# Side-chain swaps in a minibinder against tight junction protein 1

The target is the guanylate kinase-like domain of human tight junction protein 1.

Target sequence: RADFWRFRGLRSSKRNLRKSREDLSAQPVQTKFPAYERVVLREAGFLRPVTIFGPIADVAREKLAREEPDIYQIAKSEPRDAGTDQRSSGIIRLHTIKQIIDQDKHALLDVTPNAVDRLNYAQWYPIVVFLNPDSKQGVKTMRMRLCPESRKSARKLYERSHKLRKNNHHLFTTTINLNSMN

Starting binder sequence: MTKKEKKKLKKFVKEAKKELKKYEKKYPLIKFYTDDELDFIVKFYYLKGYKPNIEALAEFMAEYVVSK

A model of the two together, with the target as the first chain:
Amino acid sequence: RADFWRFRGLRSSKRNLRKSREDLSAQPVQTKFPAYERVVLREAGFLRPVTIFGPIADVAREKLAREEPDIYQIAKSEPRDAGTDQRSSGIIRLHTIKQIIDQDKHALLDVTPNAVDRLNYAQWYPIVVFLNPDSKQGVKTMRMRLCPESRKSARKLYERSHKLRKNNHHLFTTTINLNSMN
Amino acid sequence: MTKKEKKKLKKFVKEAKKELKKYEKKYPLIKFYTDDELDFIVKFYYLKGYKPNIEALAEFMAEYVVSK
């Protein structure tokens, strides 16, 4: 059985990032994000938020947060209605993401592609992972195996993922090709 | 929602879509909303009962990102 949970960007050494972050913690507040700090944040320093796209992105986020809670934490959204609309989007406060980063964790984000542009503009530079399905039937097979209690449509998830990749692949840090048979 | 409340919501959303562009210099992060995301966050703001003016809405929008 293939282990598609091994994301190169998601498995960065946490100890190296913590050591860099500890060095930065002694700096004055007014220099919290100076030019040299931005370089450290990009190259060595902080645990970048992680955005996962694809037809099993929800499963991947839950698995990472459950199995590696010292490394990952889901940034909880605030839904508009209390579960009355299956397609209802929520919002995520930028402060919530900052709090997770301050706890030395990767914030797992369930956000739109345009939110990635906003985060990049704010210089947070999320790691953007696209989980590329092998086929429409493969998505159905994987979801039945991995999240049998989910009521989300595998067909709609496949179609939305296909459109998302076509329009937004320039945002991806990495693409992981899924193998539904493993 | 009552018919009156639905009418007020529609009026606020229409005004917001027209006027928010005036605040993109002050709040540059609001330019990263699609039409669907704009509809969602403006309605979210209104239904939460926050201040019913467009500058307050723009400030709110700058502090959040839309979740799937």

All structures and outcomes here are computed predictions, and no binding has been measured.

## 1. F60L/M61R

Compared with the starting binder, the F60L/M61R variant is predicted to bind more weakly. In the binder's fourth helix, Phe60 originally rests on target Ile91, and the Met61 backbone hydrogen-bonds to target Arg118. The variant cannot be placed reliably, so its contacts are unknown. Lost aromatic packing or a positive charge near Arg118 could be responsible. The starting binder remains the working design.

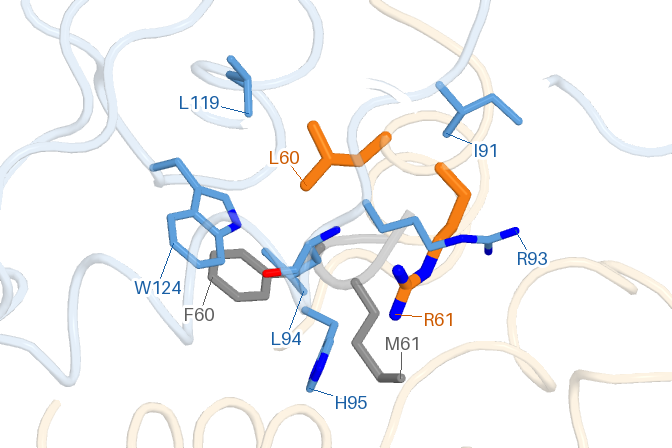
F60L/M61R with the old binder overlaid on the new pose, showing old side chains in gray, new ones in orange, and target residues including Ile91, Arg93 and Leu94 in blue. Throughout, dashed lines are the polar contacts of just the one model drawn; the discussion ignores those that don't recur across predictions.

## 2. L29Y/F44Y/F60M

The L29Y/F44Y/F60M variant's predicted grip on the target is looser than before. All three original side chains lie against the target: Leu29 on Arg118 and Tyr121, Phe44 on Glu78, Arg80 and Ile91, and Phe60 on Ile91. Again no dependable binding mode emerges, so no single swap can be blamed. None is kept.

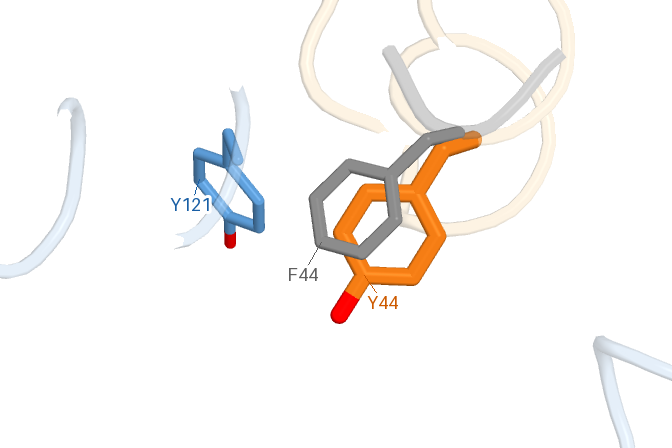
F44Y and target Tyr121, with the old binder overlaid on the new pose.

## 3. F44Y/L47S/E63D

Consider F44Y/L47S/E63D, which is predicted to improve binding. In the binder's third helix, Tyr44 keeps a ring against target Ile91 and hydrogen-bonds to target Glu78, a pairing that suits its added hydroxyl. Binder Ser47 gives up a marginal contact with target Arg80, while Asp63 preserves the backbone bond to target Leu94. The Glu78 bond plausibly helps, although F44Y is not isolated and does not rescue design 2. This becomes the working design.

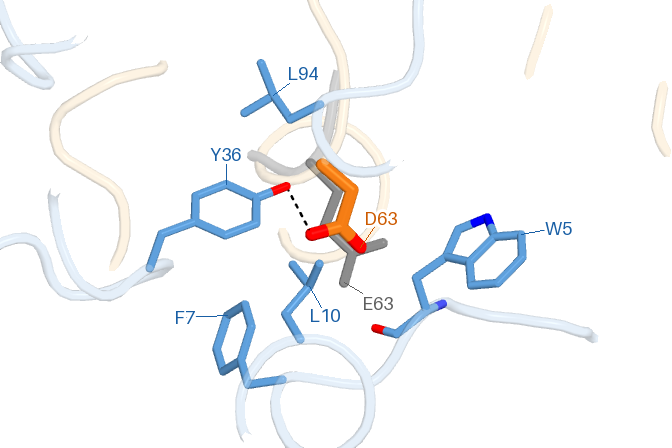
E63D near target Trp5, Phe7 and Leu94, with the old binder overlaid on the new pose.

## 4. F40Y/Y64V

The main point about F40Y/Y64V is that it greatly strengthens the modelled interaction. Binder Tyr40 stays against target Ser89 and Gly90, exchanging contact with Ile91 for a hydrogen bond to the Gly90 backbone. On the binder's strand, Val64 still meets target Ile91 and Arg93, but loses tyrosine's Ile92 contact and Arg93 hydrogen bond. Binder Tyr50 now bonds to that arginine. The new hydroxyl and valine's preference for strands may both contribute. Both swaps are carried forward.

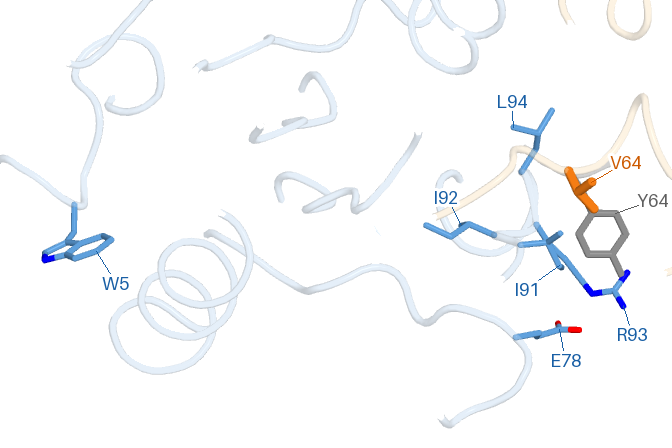
Y64V with target Ile91, Ile92 and Arg93.

## 5. T34S/I41L/A62Q

T34S/I41L/A62Q seems not to matter for predicted binding. In a binder loop, Ser34 lacks threonine's methyl group and only grazes target Asn114, while Leu41 is as peripheral to target Ile91 as isoleucine is. Binder Gln62 reaches target Trp5 and bonds through its backbone to Arg8, without net benefit. The working design is unchanged.

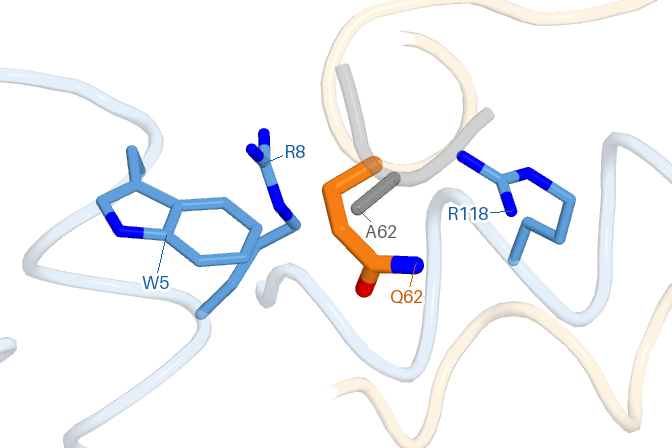
A62Q near target Trp5, Arg8 and Arg118, with the old binder overlaid on the new pose.

## 6. L38I/A56S

Introducing L38I/A56S decreases the binder's predicted affinity. Neither position has a consistent target contact before or after, and small rearrangements around binder Tyr40 and Tyr44 do not explain the result. Both new residues favor helices less than those they replace, so the cost may lie in the binder's own fold. The swaps are dropped.

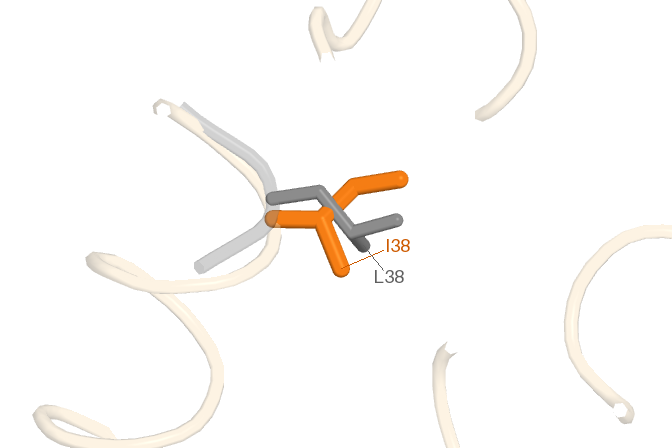
L38I, with no target residue close enough to draw.

## 7. I41L/A62Q

Against the working design, the prediction is that the I41L/A62Q variant probably binds more weakly. Both positions make only glancing contacts before and after. Target Arg118 loses its bonds to the backbones of binder Met61 and Val64, turning instead to binder Phe32 and Glu37. Only T34S separates this design from design 5, but the difference is too uncertain to establish a role for serine. The pair is set aside.

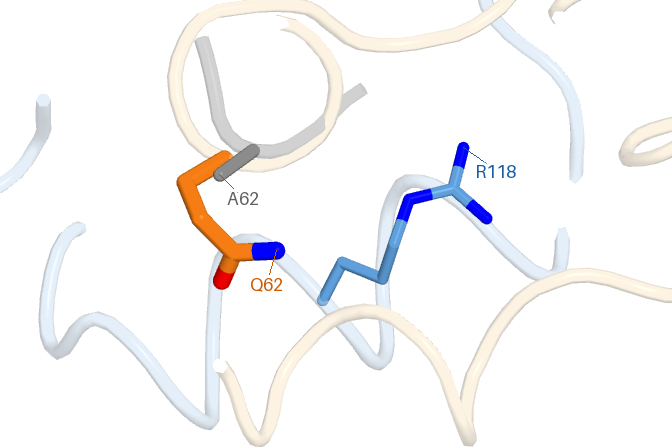
A62Q with target Arg118.

## 8. Y33F/T34S/I41L/A62Q

The Y33F/T34S/I41L/A62Q variant's modelled grip is tighter than before. Binder Tyr33 lies against target Arg118 and hydrogen-bonds to it, whereas Phe33 merely brushes target Asn114. The binder shifts, and Arg118 exchanges its bonds to the Met61 and Val64 backbones for one to the Gln62 backbone, while gaining contact with binder Val65. Binder Ser34 and Leu41 sit at the margin.

Only Y33F distinguishes this design from design 5, so removing the hydroxyl accounts for the gain in this background, perhaps by letting Arg118 settle differently. All four swaps enter the working design.

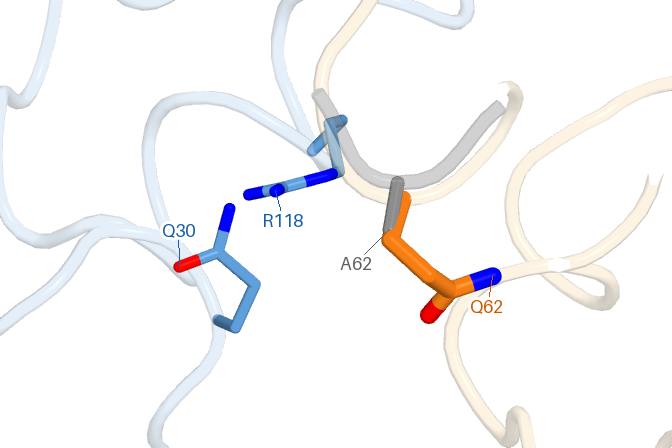
A62Q with target Gln30 and Arg118.

## 9. F32I/S47D/F60E/K68Y

Consider F32I/S47D/F60E/K68Y, which leaves predicted binding about the same. In a shifted pose, binder Asp47 forms a salt bridge with target Arg80, and Glu60 trades phenylalanine's contact with target Ile91 for a salt bridge with Arg93. Binder Tyr68 rests on target Thr112 and bonds through its backbone to Ser88 and Arg160. However, binder Ile32 touches only target Arg118, losing Asp117 and Tyr121. The polar gains may simply offset the lost packing. No swap is kept.

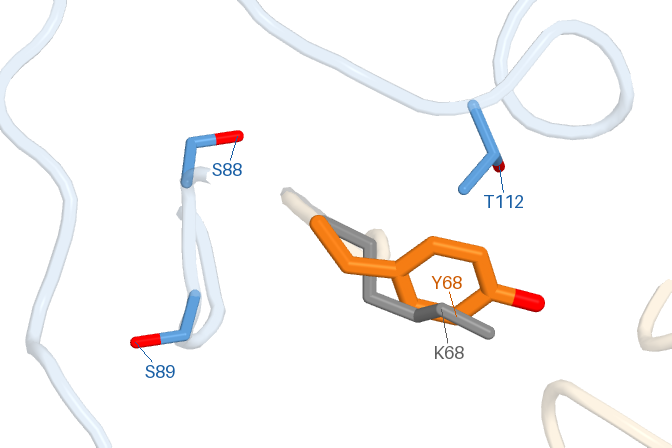
K68Y with target Ser88, Ser89 and Thr112.

## 10. E24I/L29G

The main point about E24I/L29G is that it strengthens the predicted interaction. Binder position 24, in the first helix, makes no lasting target contact with either residue. In the second helix, Gly29 surrenders most of leucine's contact with target Arg118 and Tyr121. The binder repositions, bringing its Pro28 onto target Tyr121 and its Lys68 onto target Thr112. Removing bulk may allow better seating, although an indirect effect of Ile24 cannot be excluded. Both swaps are carried forward.

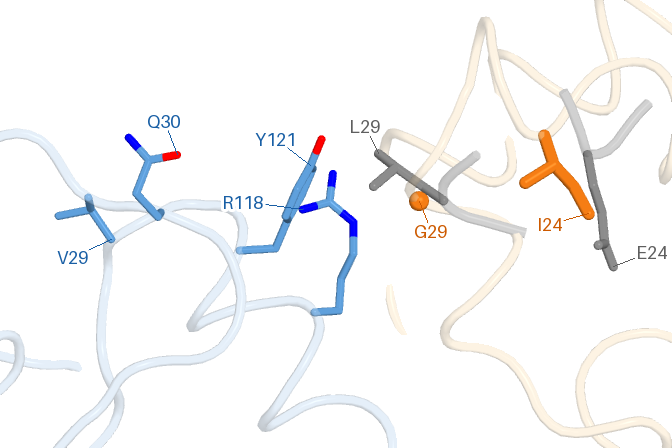
E24I/L29G with target Val29, Gln30, Arg118 and Tyr121.

## 11. Y40F/V64R

Y40F/V64R appears to make little difference to computed binding. Binder Phe40 loses the hydrogen bonds to the target backbone at Ser89 and Gly90 but adds contact with Ile91. Binder Arg64 still lies along target Ile91 and Arg93, despite bringing like charges together. New bonds from binder Ser67 to target Ser77 and Arg80 may compensate. The working design stands.

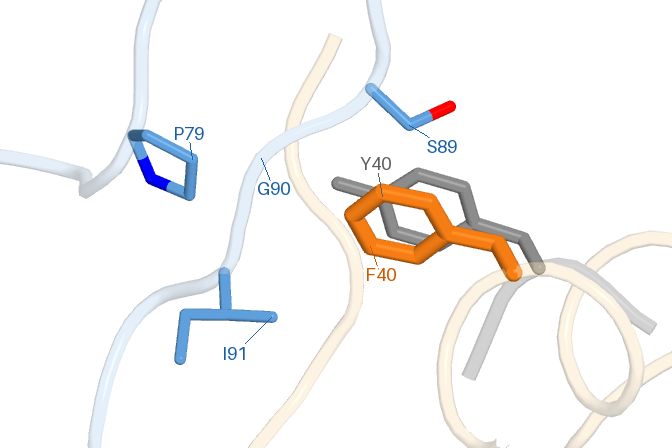
Y40F with target Pro79, Ser89, Gly90 and Ile91.

## 12. F32H/F33S/Y40N/F60M

Introducing F32H/F33S/Y40N/F60M sharply decreases predicted affinity. Binder Phe32, Tyr40 and Phe60 normally cover the target around Arg118, Gly90 and Ile91, respectively, while Phe33 is peripheral. The variant has no reliable placement. Replacing four large rings with smaller or more polar groups probably removes too much packing, possibly within the binder as well. The swaps are discarded.

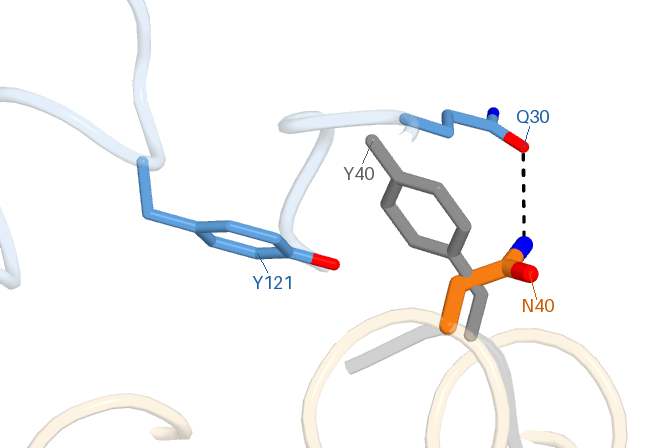
Y40N and target Gln30 and Tyr121, with the old binder overlaid on the new pose.

## 13. F33L/E37N/S67M/K68Y

The F33L/E37N/S67M/K68Y variant and the working design are predicted to bind about equally. Binder Met67 extends to target Ser77, Ala82 and Asp110. Binder Tyr68 spreads over target Val111 to Pro113 and Leu164, and bonds to Asp110 and Arg160. Meanwhile, the shorter binder Asn37 keeps a bond to target Asn114 but loses Thr112, and binder Leu33 remains marginal. Hydrogen bonds lost by binder Tyr40 and Tyr44 may further offset the tail's larger footprint. Nothing is carried forward.

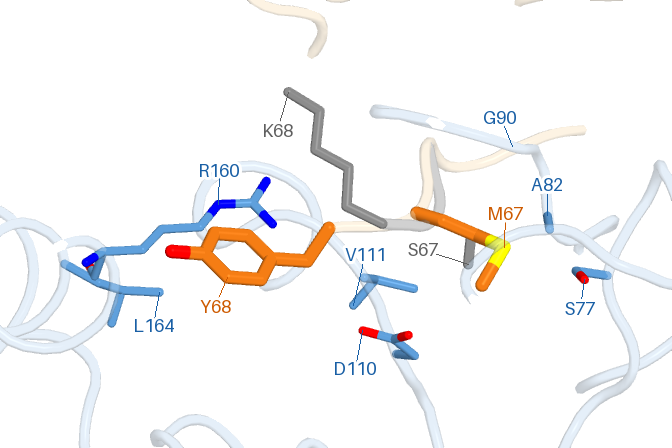
S67M/K68Y with target residues including Ser77, Asp110, Arg160 and Leu164.

## 14. F32L/D63E

The F32L/D63E variant's expected grip is looser than before. Binder Leu32 retains phenylalanine's target partners, Asp117, Arg118 and Tyr121, and binder Glu63 keeps the backbone bond to target Leu94. However, binder Pro28 leaves Tyr121, and binder Tyr40 loses its packing against target Ser89 and its bond to Gly90. Leucine may support this seating less well than a flat ring, though it is not tested alone. The working design is retained.

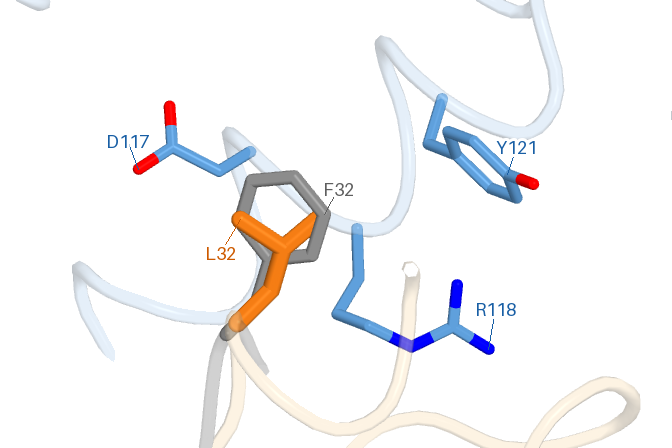
F32L near target Asp117, Arg118 and Tyr121, with the old binder overlaid on the new pose.

## 15. F32L/Y44F

Consider F32L/Y44F, which is predicted to worsen binding. Binder Phe44 contacts target Pro79 and Ile91 but has no hydroxyl for Glu78. Binder Leu32 again keeps its neighbors, while Pro28 separates from target Tyr121 and binder Glu37 and Tyr40 lose hydrogen bonding. The resemblance to design 14 suggests a cost from F32L, to which Y44F may add. Neither is kept.

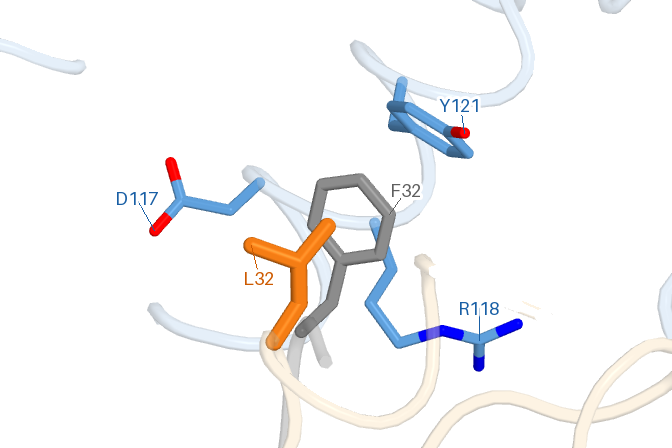
F32L with target Asp117, Arg118 and Tyr121, the old binder again overlaid on the new pose.

## 16. G29L/K68Q

The main point about G29L/K68Q is that it weakens the modelled interaction. Binder Leu29 regains contact with target Arg118 and Tyr121, and binder Gln68 leaves target Thr112 to bond with Asp110 and Arg160. Yet binder Pro28 once more loses Tyr121. This fits the seating effect inferred in design 10, although the two swaps cannot be separated. Both are dropped.

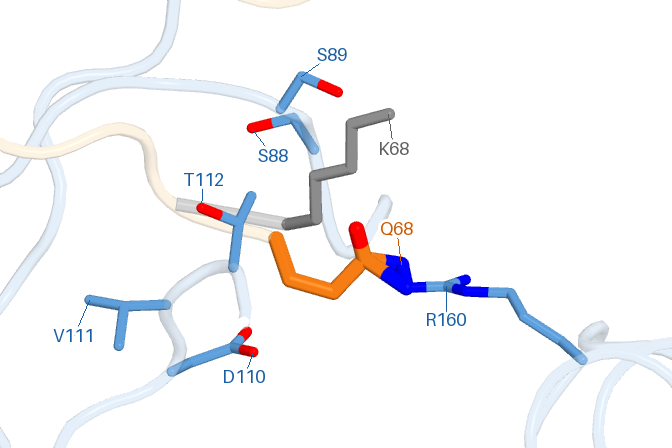
K68Q with target residues including Asp110, Thr112 and Arg160.

## The final design and what the predictions favor

Design 10 is the best overall and is predicted to bind far better than the starting binder. It carries E24I/L29G/Y33F/T34S/F40Y/I41L/F44Y/L47S/A62Q/E63D/Y64V.

Final binder sequence: MTKKEKKKLKKFVKEAKKELKKYIKKYPGIKFFSDDELDYLVKYYYSKGYKPNIEALAEFMQDVVVSK

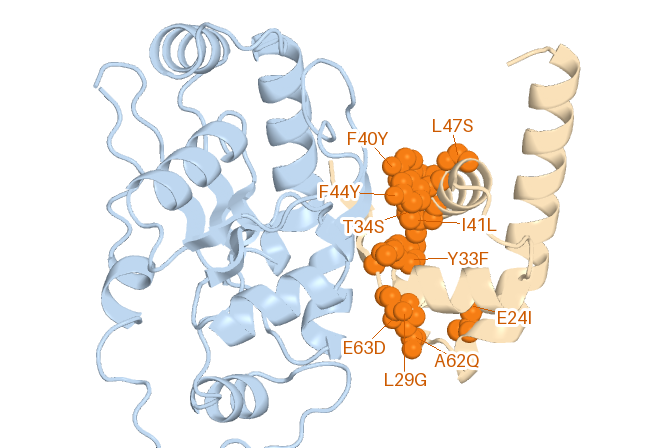
The final complex, with the target in pale blue, the binder in pale orange and side chains that differ from the start as orange spheres.

The predictions favor a binder whose residues 63 to 67 pair backbone to backbone with target Leu94, Ile92, Thr112 and Gly90, with compact valines suiting the middle of that stretch. The binder's third helix adds hydrogen-bonding side chains: Glu37 for target Thr112 and Asn114, Tyr40 for the target backbone at Ser89 and Gly90, and Tyr44 for target Glu78. Phenylalanine at 40 and arginine at 64 are tolerated together.

Facing the target helix that carries Arg118 and Tyr121, the favored binder combination is Pro28, glycine at 29 and phenylalanines at 32 and 33. Binder Phe60 covers target Ile91. Every design with leucine or methionine at 60 fares worse, though always alongside other swaps, whereas a salt-bridging glutamate is tolerated in one combination.

The predictions argue against stripping several aromatic rings at once, against swaps that pull binder Pro28 off target Tyr121 and, more tentatively, against poorer helix formers away from the interface. Extra salt bridges or tail contacts bring no predicted gain in designs that give up established contacts elsewhere.